# Mutating a minibinder against a PP2C phosphatase

A phenylalanine stood out on one β-strand of the target, its aromatic ring flanked by several side chains of the starting binder. The target was a PP2C family protein-serine/threonine phosphatase from Pseudomonadota, possibly a single domain of it, and the binder had 67 residues. All structures and effects on binding described here came from prediction, not from laboratory measurement.

Target sequence: MATERIRECLVQWLNGDGRDAPTGELRHAMEVCVDSANRAIYEASHANAQYAGMGTTLVVAAFRQDRLVLGHIGDSRCYRLRDGALQQITRDHSWLQEQIDAGLLTPEAAAVSGFRNLVTRAMGVEPTAALEVNEFQVQ

Starting binder: MIFIIFPKKGDVIILEVEKSENEVDVFKGNKKLFILPYDEEDEEELLKKVIEKVKKIFPNKESFIII

Folding the sequences together gives this model.
Amino acid sequence: MATERIRECLVQWLNGDGRDAPTGELRHAMEVCVDSANRAIYEASHANAQYAGMGTTLVVAAFRQDRLVLGHIGDSRCYRLRDGALQQITRDHSWLQEQIDAGLLTPEAAAVSGFRNLVTRAMGVEPTAALEVNEFQVQ
Amino acid sequence: MIFIIFPKKGDVIILEVEKSENEVDVFKGNKKLFILPYDEEDEEELLKKVIEKVKKIFPNKESFIII
Repeated sequence: MATERIRECLVQWLNGDGRDAPTGELRHAMEVCVDSANRAIYEASHANAQYAGMGTTLVVAAFRQDRLVLGHIGDSRCYRLRDGALQQITRDHSWLQEQIDAGLLTPEAAAVSGFRNLVTRAMGVEPTAALEVNEFQVQ
Repeated sequence: MIFIIFPKKGDVIILEVEKSENEVDVFKGNKKLFILPYDEEDEEELLKKVIEKVKKIFPNKESFIII
């Protein structure tokens, strides 16, 4: 349901106003489509207690020319291998990653820690999505 | 997990990695390319093995997205 909603929203944009739009507009369209799906999940979870508190991760990748526009929520990962170099192009939305980003843990210490690595962003948990959108060269 | 790709026609190869308890399945689109019958918990070591096999299958390709 949410996958199909986002796909249809972006396809409609790409076939219409977005056909020749620059990548910055694609980023915005992705944010709009994801936020719409996030709100639908959020509202469904409040209408049915069985779904309360449930969330999911998201990775949305859209290619335009030699660029990748990547939106993500949560701790699911995407990597780019380009010219022999491997790079994680998502950034985990997780408690341990937040400690690393703040300089409170090294990646090595986090890997051997006993701390639970709670996901800090998820689809459908809050009324607005906290989508992280970045652009990468892929050719 | 919700995963969506809008690939253009082009040179970028997009691979999906599905990990289960005892194996990793690697797909291109709906086509399963290979399985690694593998009991690996270290994601970095798993990725190295996936990449080694991918480079053998696509020796002339230099750009991949792996999910």

That phenylalanine was target F63. In the starting model, the binder's first strand paired with target T57–A61 through backbone hydrogen bonds, and its last strand paired with target Y79–L81. A binder helix rested against target Y79, L81 and L86. Each mutant was built on the running best and compared with it.

## K8L

K8L produced a large predicted loss. The loop lysine had lain against target F63, whereas the leucine mutant could not be placed reliably on the target. Lysine offers both a greasy stem and a water-friendly tip, which may have suited this loop, but the cause remained uncertain.

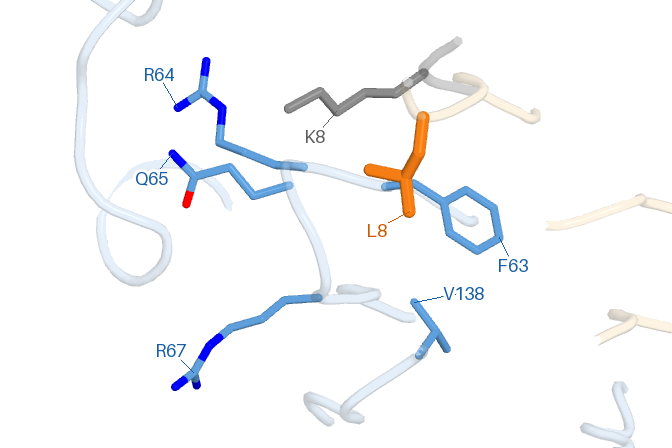
K8L near target F63, R64 and Q65, with the old side chain in gray, the new one in orange and target residues in blue. Here and below, any dashes link polar atoms that lie close in one sampled model; only those that persist from model to model count as bonds in the text.

## E62Y

The E62Y mutant ranked lower. Glutamate had shared a backbone hydrogen bond with target D83, despite their like charges. Tyrosine removed that repulsion but also lost the bond, and only grazed target L81 and R82. The binder moved, making some new contacts while its M1 left target T56 and S76.

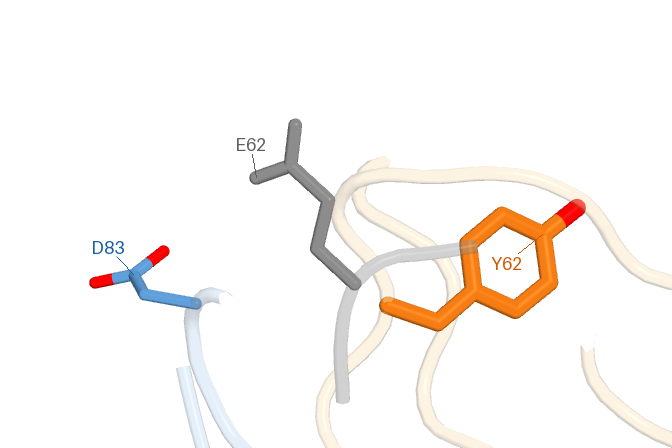
E62Y beside target D83.

## F6K and P7Y

Together, F6K and P7Y underperformed in silico. Binder F6 had nestled among target R7, L10, V11 and A62, with a backbone bond to A61; the lysine reached only target F63. Tyrosine met target L14 and R64, where proline had just brushed F63. Losing the ring's hydrophobic cover may have mattered, but neither mutation could be blamed individually.

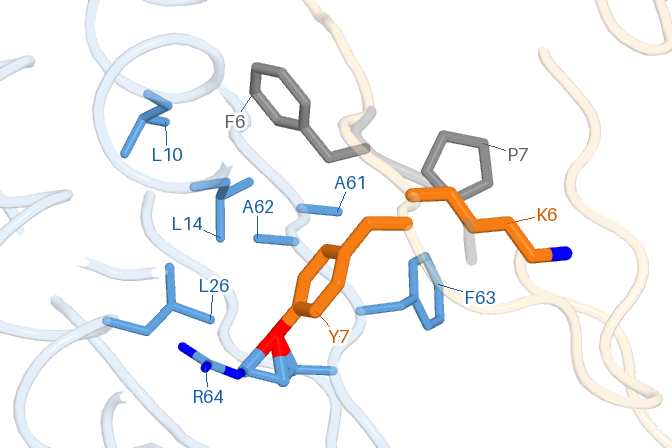
F6K and P7Y among target L10, L14, A62, F63 and R64.

## I66L

I66L was predicted to impair binding. Both residues made the same backbone bond to target Y79, so the contacts offered no explanation. Isoleucine's β-branched side chain generally favors strands more than leucine's does, which might account for the difference.

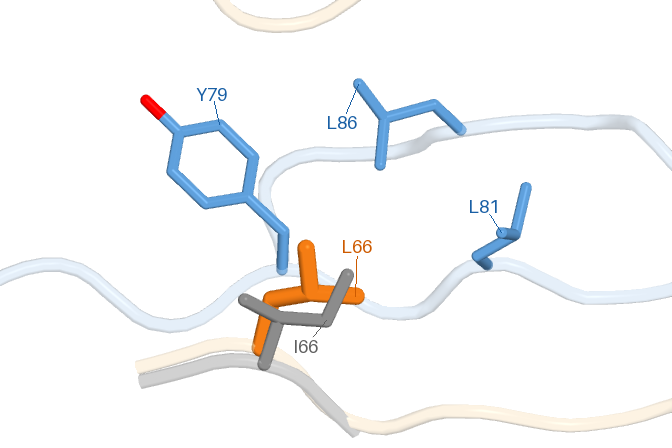
I66L near target Y79, L81 and L86.

## I67F

I67F ranked higher and became the running best. Isoleucine had touched target C78, and phenylalanine kept that contact while extending to target V59 and A61. The larger ring probably filled this nonpolar patch more completely.

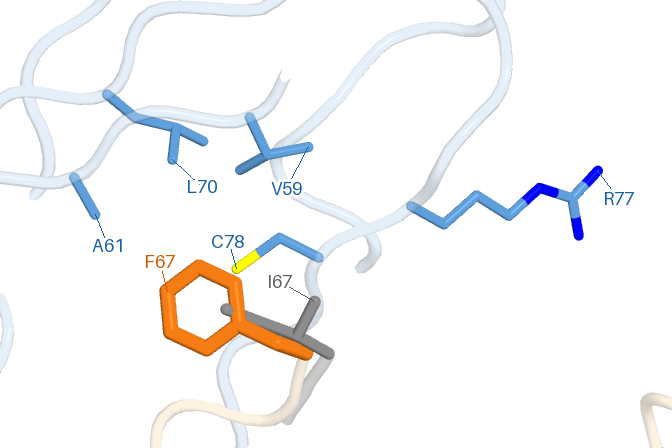
I67F with target V59, A61 and C78.

## E62M

A large predicted loss followed E62M. The glutamate's backbone link to target D83 gave way to a model with no dependable binding arrangement. As with tyrosine, removing the charge beside D83 brought no benefit, suggesting that the apparent repulsion was a poor guide.

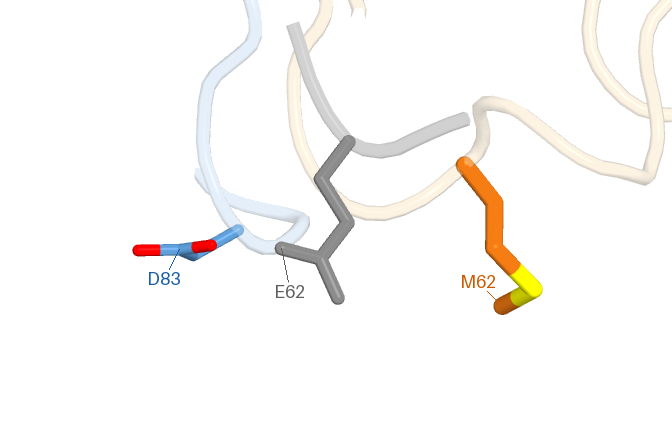
E62M next to target D83.

## S63V

S63V outperformed the running best in silico and was carried forward. Serine had hydrogen-bonded to the backbone of target V138, whereas valine paired its own backbone with target L81. The binder resettled: its K55 bonded to the backbone of target G84, and its E62 exchanged target D83 for a salt bridge with R82.

Binder F64 had originally been the partner of target L81, so the last strand appeared to have slid by one residue. Valine's preference for strands may have encouraged this register.

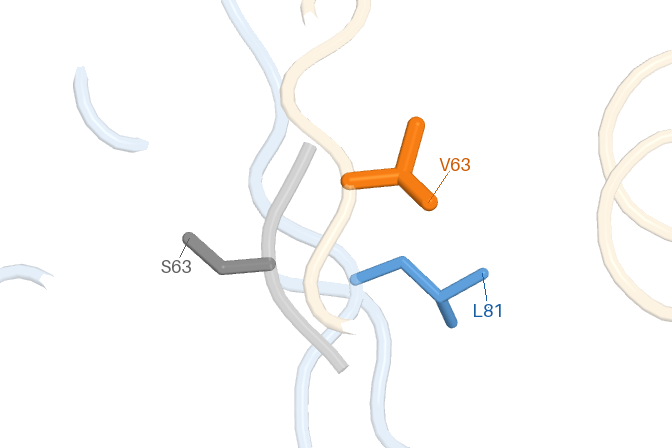
S63V beside target L81, with the old binder laid onto the new pose.

## G10Y

G10Y left the ranking essentially unchanged and was not kept. Neither glycine nor tyrosine held a steady contact with the target from this loop position.

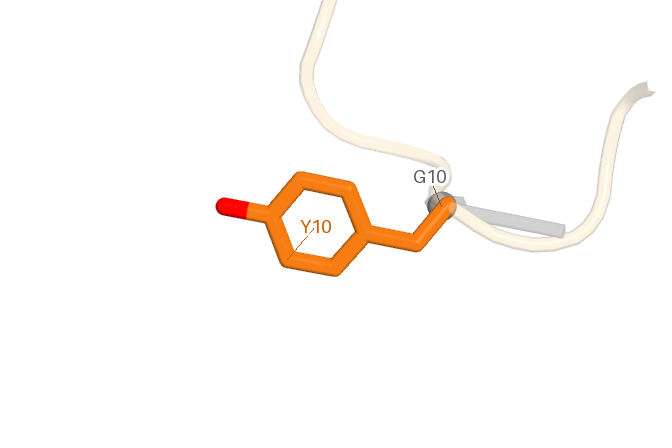
G10Y, with no target residue close enough to be drawn.

## F67Q

The F67Q mutant ranked far lower. In the new register, phenylalanine lay against target Y79 and made a backbone bond to target R77. Glutamine kept both, but the binder shifted, pulling its V12 and I14 off target F63 and its L47 off target L86. A polar amide may have steadied this strand end less well than a ring.

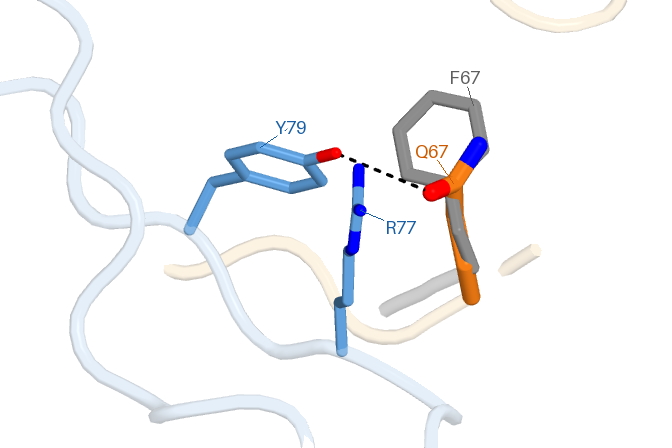
F67Q alongside target R77 and Y79.

## F6K

Alone, F6K made no appreciable difference to predicted binding and was set aside. By now binder F6 only skimmed target F63, as did the lysine, so the ring apparently had little left to contribute.

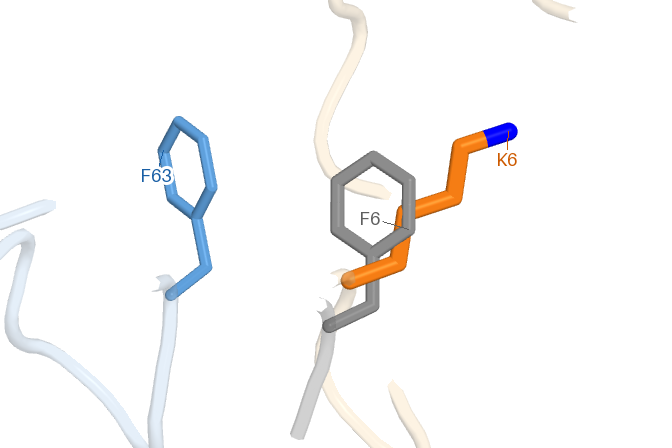
F6K near target F63.

## M1W and E62K

M1W with E62K was predicted to impair binding severely. Tryptophan, like methionine, made only glancing contact around target T56 and T57. Lysine touched target V138 and Q139, but lacked the glutamate's salt bridge to target R82 and its hydrogen bond to the Q139 backbone. Charge reversal near an arginine was a plausible cause, although the pair did not isolate it.

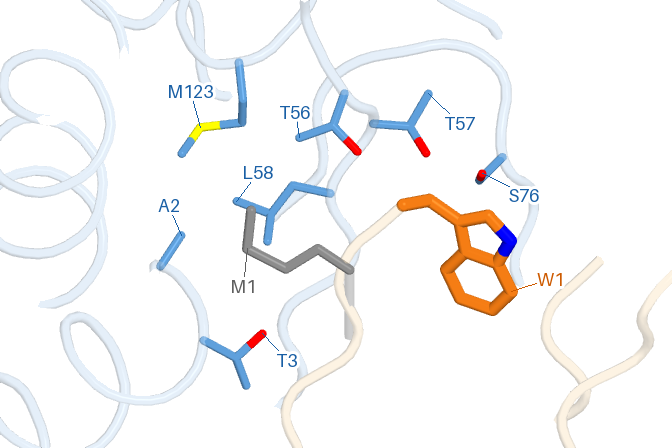
M1W near target T56, T57 and S76.

## I2Y

I2Y ranked about level with the running best, which stayed in place. Isoleucine had made slight contact with target T3 and V59. Tyrosine lay against target A2, T3 and T56 and formed backbone bonds with T57 and V59, yet this fuller contact yielded no predicted gain.

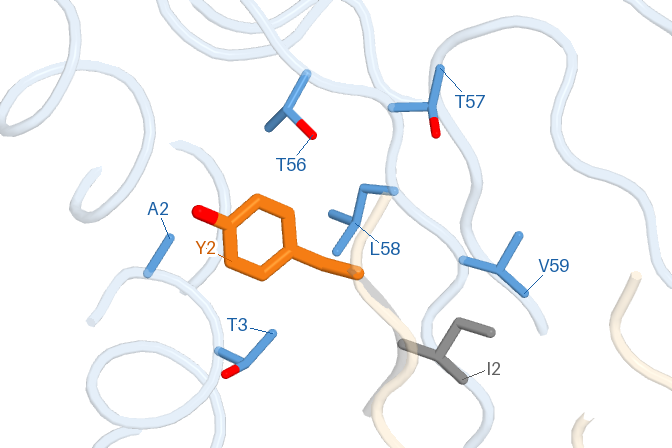
I2Y among target A2, T3, T56, T57 and V59.

## F64A

F64A underperformed in silico. The binder's phenylalanine had sat among target F63, L68, C78, R80, I89 and V138, while alanine scarcely reached target C78 and Y79. Its methyl group probably left this largely hydrophobic pocket underfilled.

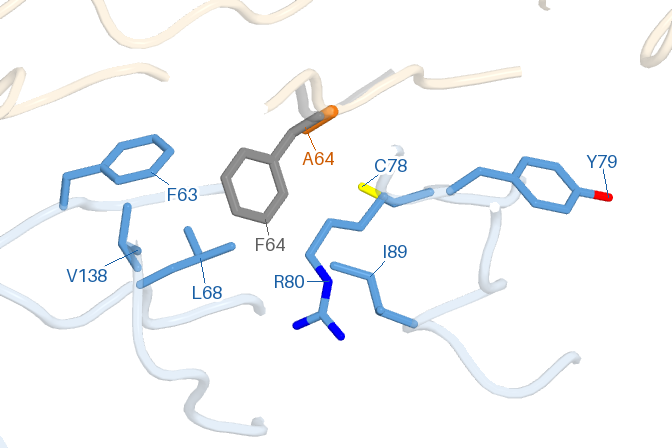
F64A with target F63, L68, C78, R80, I89 and V138.

## F6K and G10Y

Combining F6K and G10Y gave a predicted gain and a new running best. The lysine settled against target F63, which phenylalanine had only skimmed. Where glycine had made no steady contact, tyrosine now lay along target F63, R64 and Q65 and hydrogen-bonded to the Q65 backbone. Binder M1 also engaged target T56, T57 and M123.

Each mutation had been neutral alone, so the benefit seemed to require both. Perhaps replacing the ring at position 6 let the loop bring tyrosine to the target.

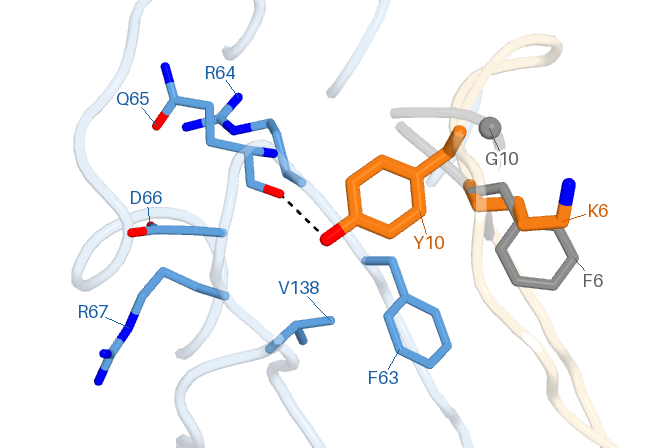
F6K and G10Y near target F63, R64 and Q65.

## I4A and I5V

The mutant carrying I4A and I5V ranked lower. Binder I4 had made a backbone hydrogen bond to target R7, and binder I5 had paired with target A61 and F63. The smaller replacements lost these bonds and hardly met the target, while binder K6 and Y10 came off target F63. Trimming both side chains may have loosened the strand and the following loop.

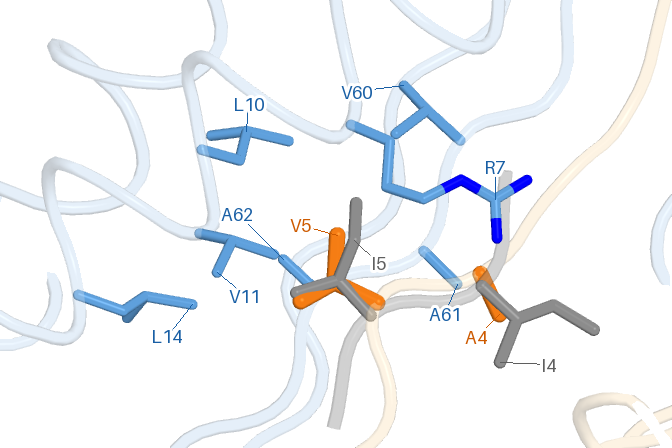
I4A and I5V near target R7, L14 and A61.

## F3V

F3V was neutral in silico and was not adopted. Valine retained the phenylalanine's backbone bonds to target V59 and A61 and its contacts with target T3, I6, R7 and V60, giving up only L58. A smaller hydrophobic residue seemed sufficient here.

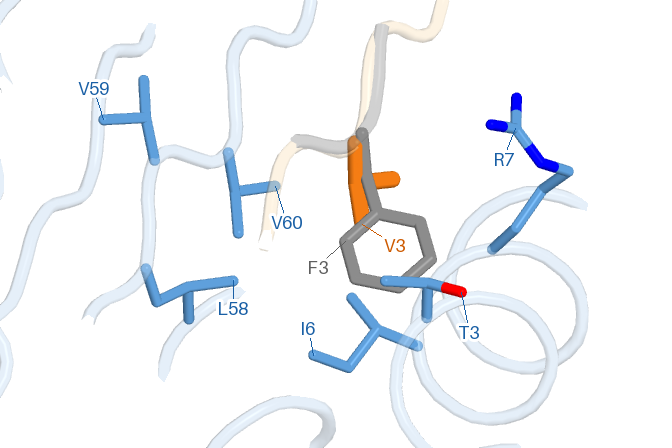
F3V among target T3, I6, R7, L58 and V60.

## The overall best design

The overall best carried F6K, G10Y, S63V and I67F. It ranked far higher than the starting binder, and its interface was predicted with confidence.

Final binder: MIFIIKPKKYDVIILEVEKSENEVDVFKGNKKLFILPYDEEDEEELLKKVIEKVKKIFPNKEVFIIF

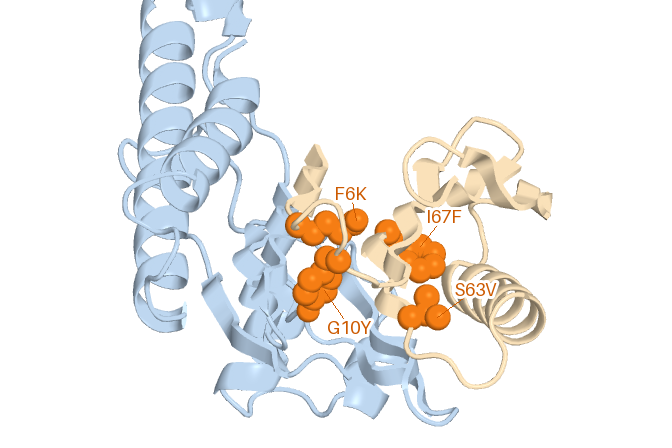
The whole final complex, with the target in pale blue, the binder in pale orange and the side chains that differ from the start as orange spheres.

## What the target wants from a binder

The predictions favored backbone pairing along both target segments, T57–F63 and R77–L81. On the binder's first strand, they preferred the isoleucine pair at positions 4 and 5, accepted phenylalanine or valine at 3, and gave no reward for tyrosine at 2. On the last strand, they favored valine at 63, isoleucine at 66, a pocket-filling phenylalanine at 64 and another phenylalanine at 67, against target Y79.

Around target F63, the models favored binder K6 and Y10 together, with V12 and I14 adding hydrophobic cover. Binder L47 and I51 covered target L86, and glutamate was the preferred residue at 62, where it ultimately paired with target R82.

The changes to avoid, by prediction, were leucine at binder position 8 or 66, alanine at 64, glutamine at 67, shrinking 4 and 5 together, and the tested replacements of E62.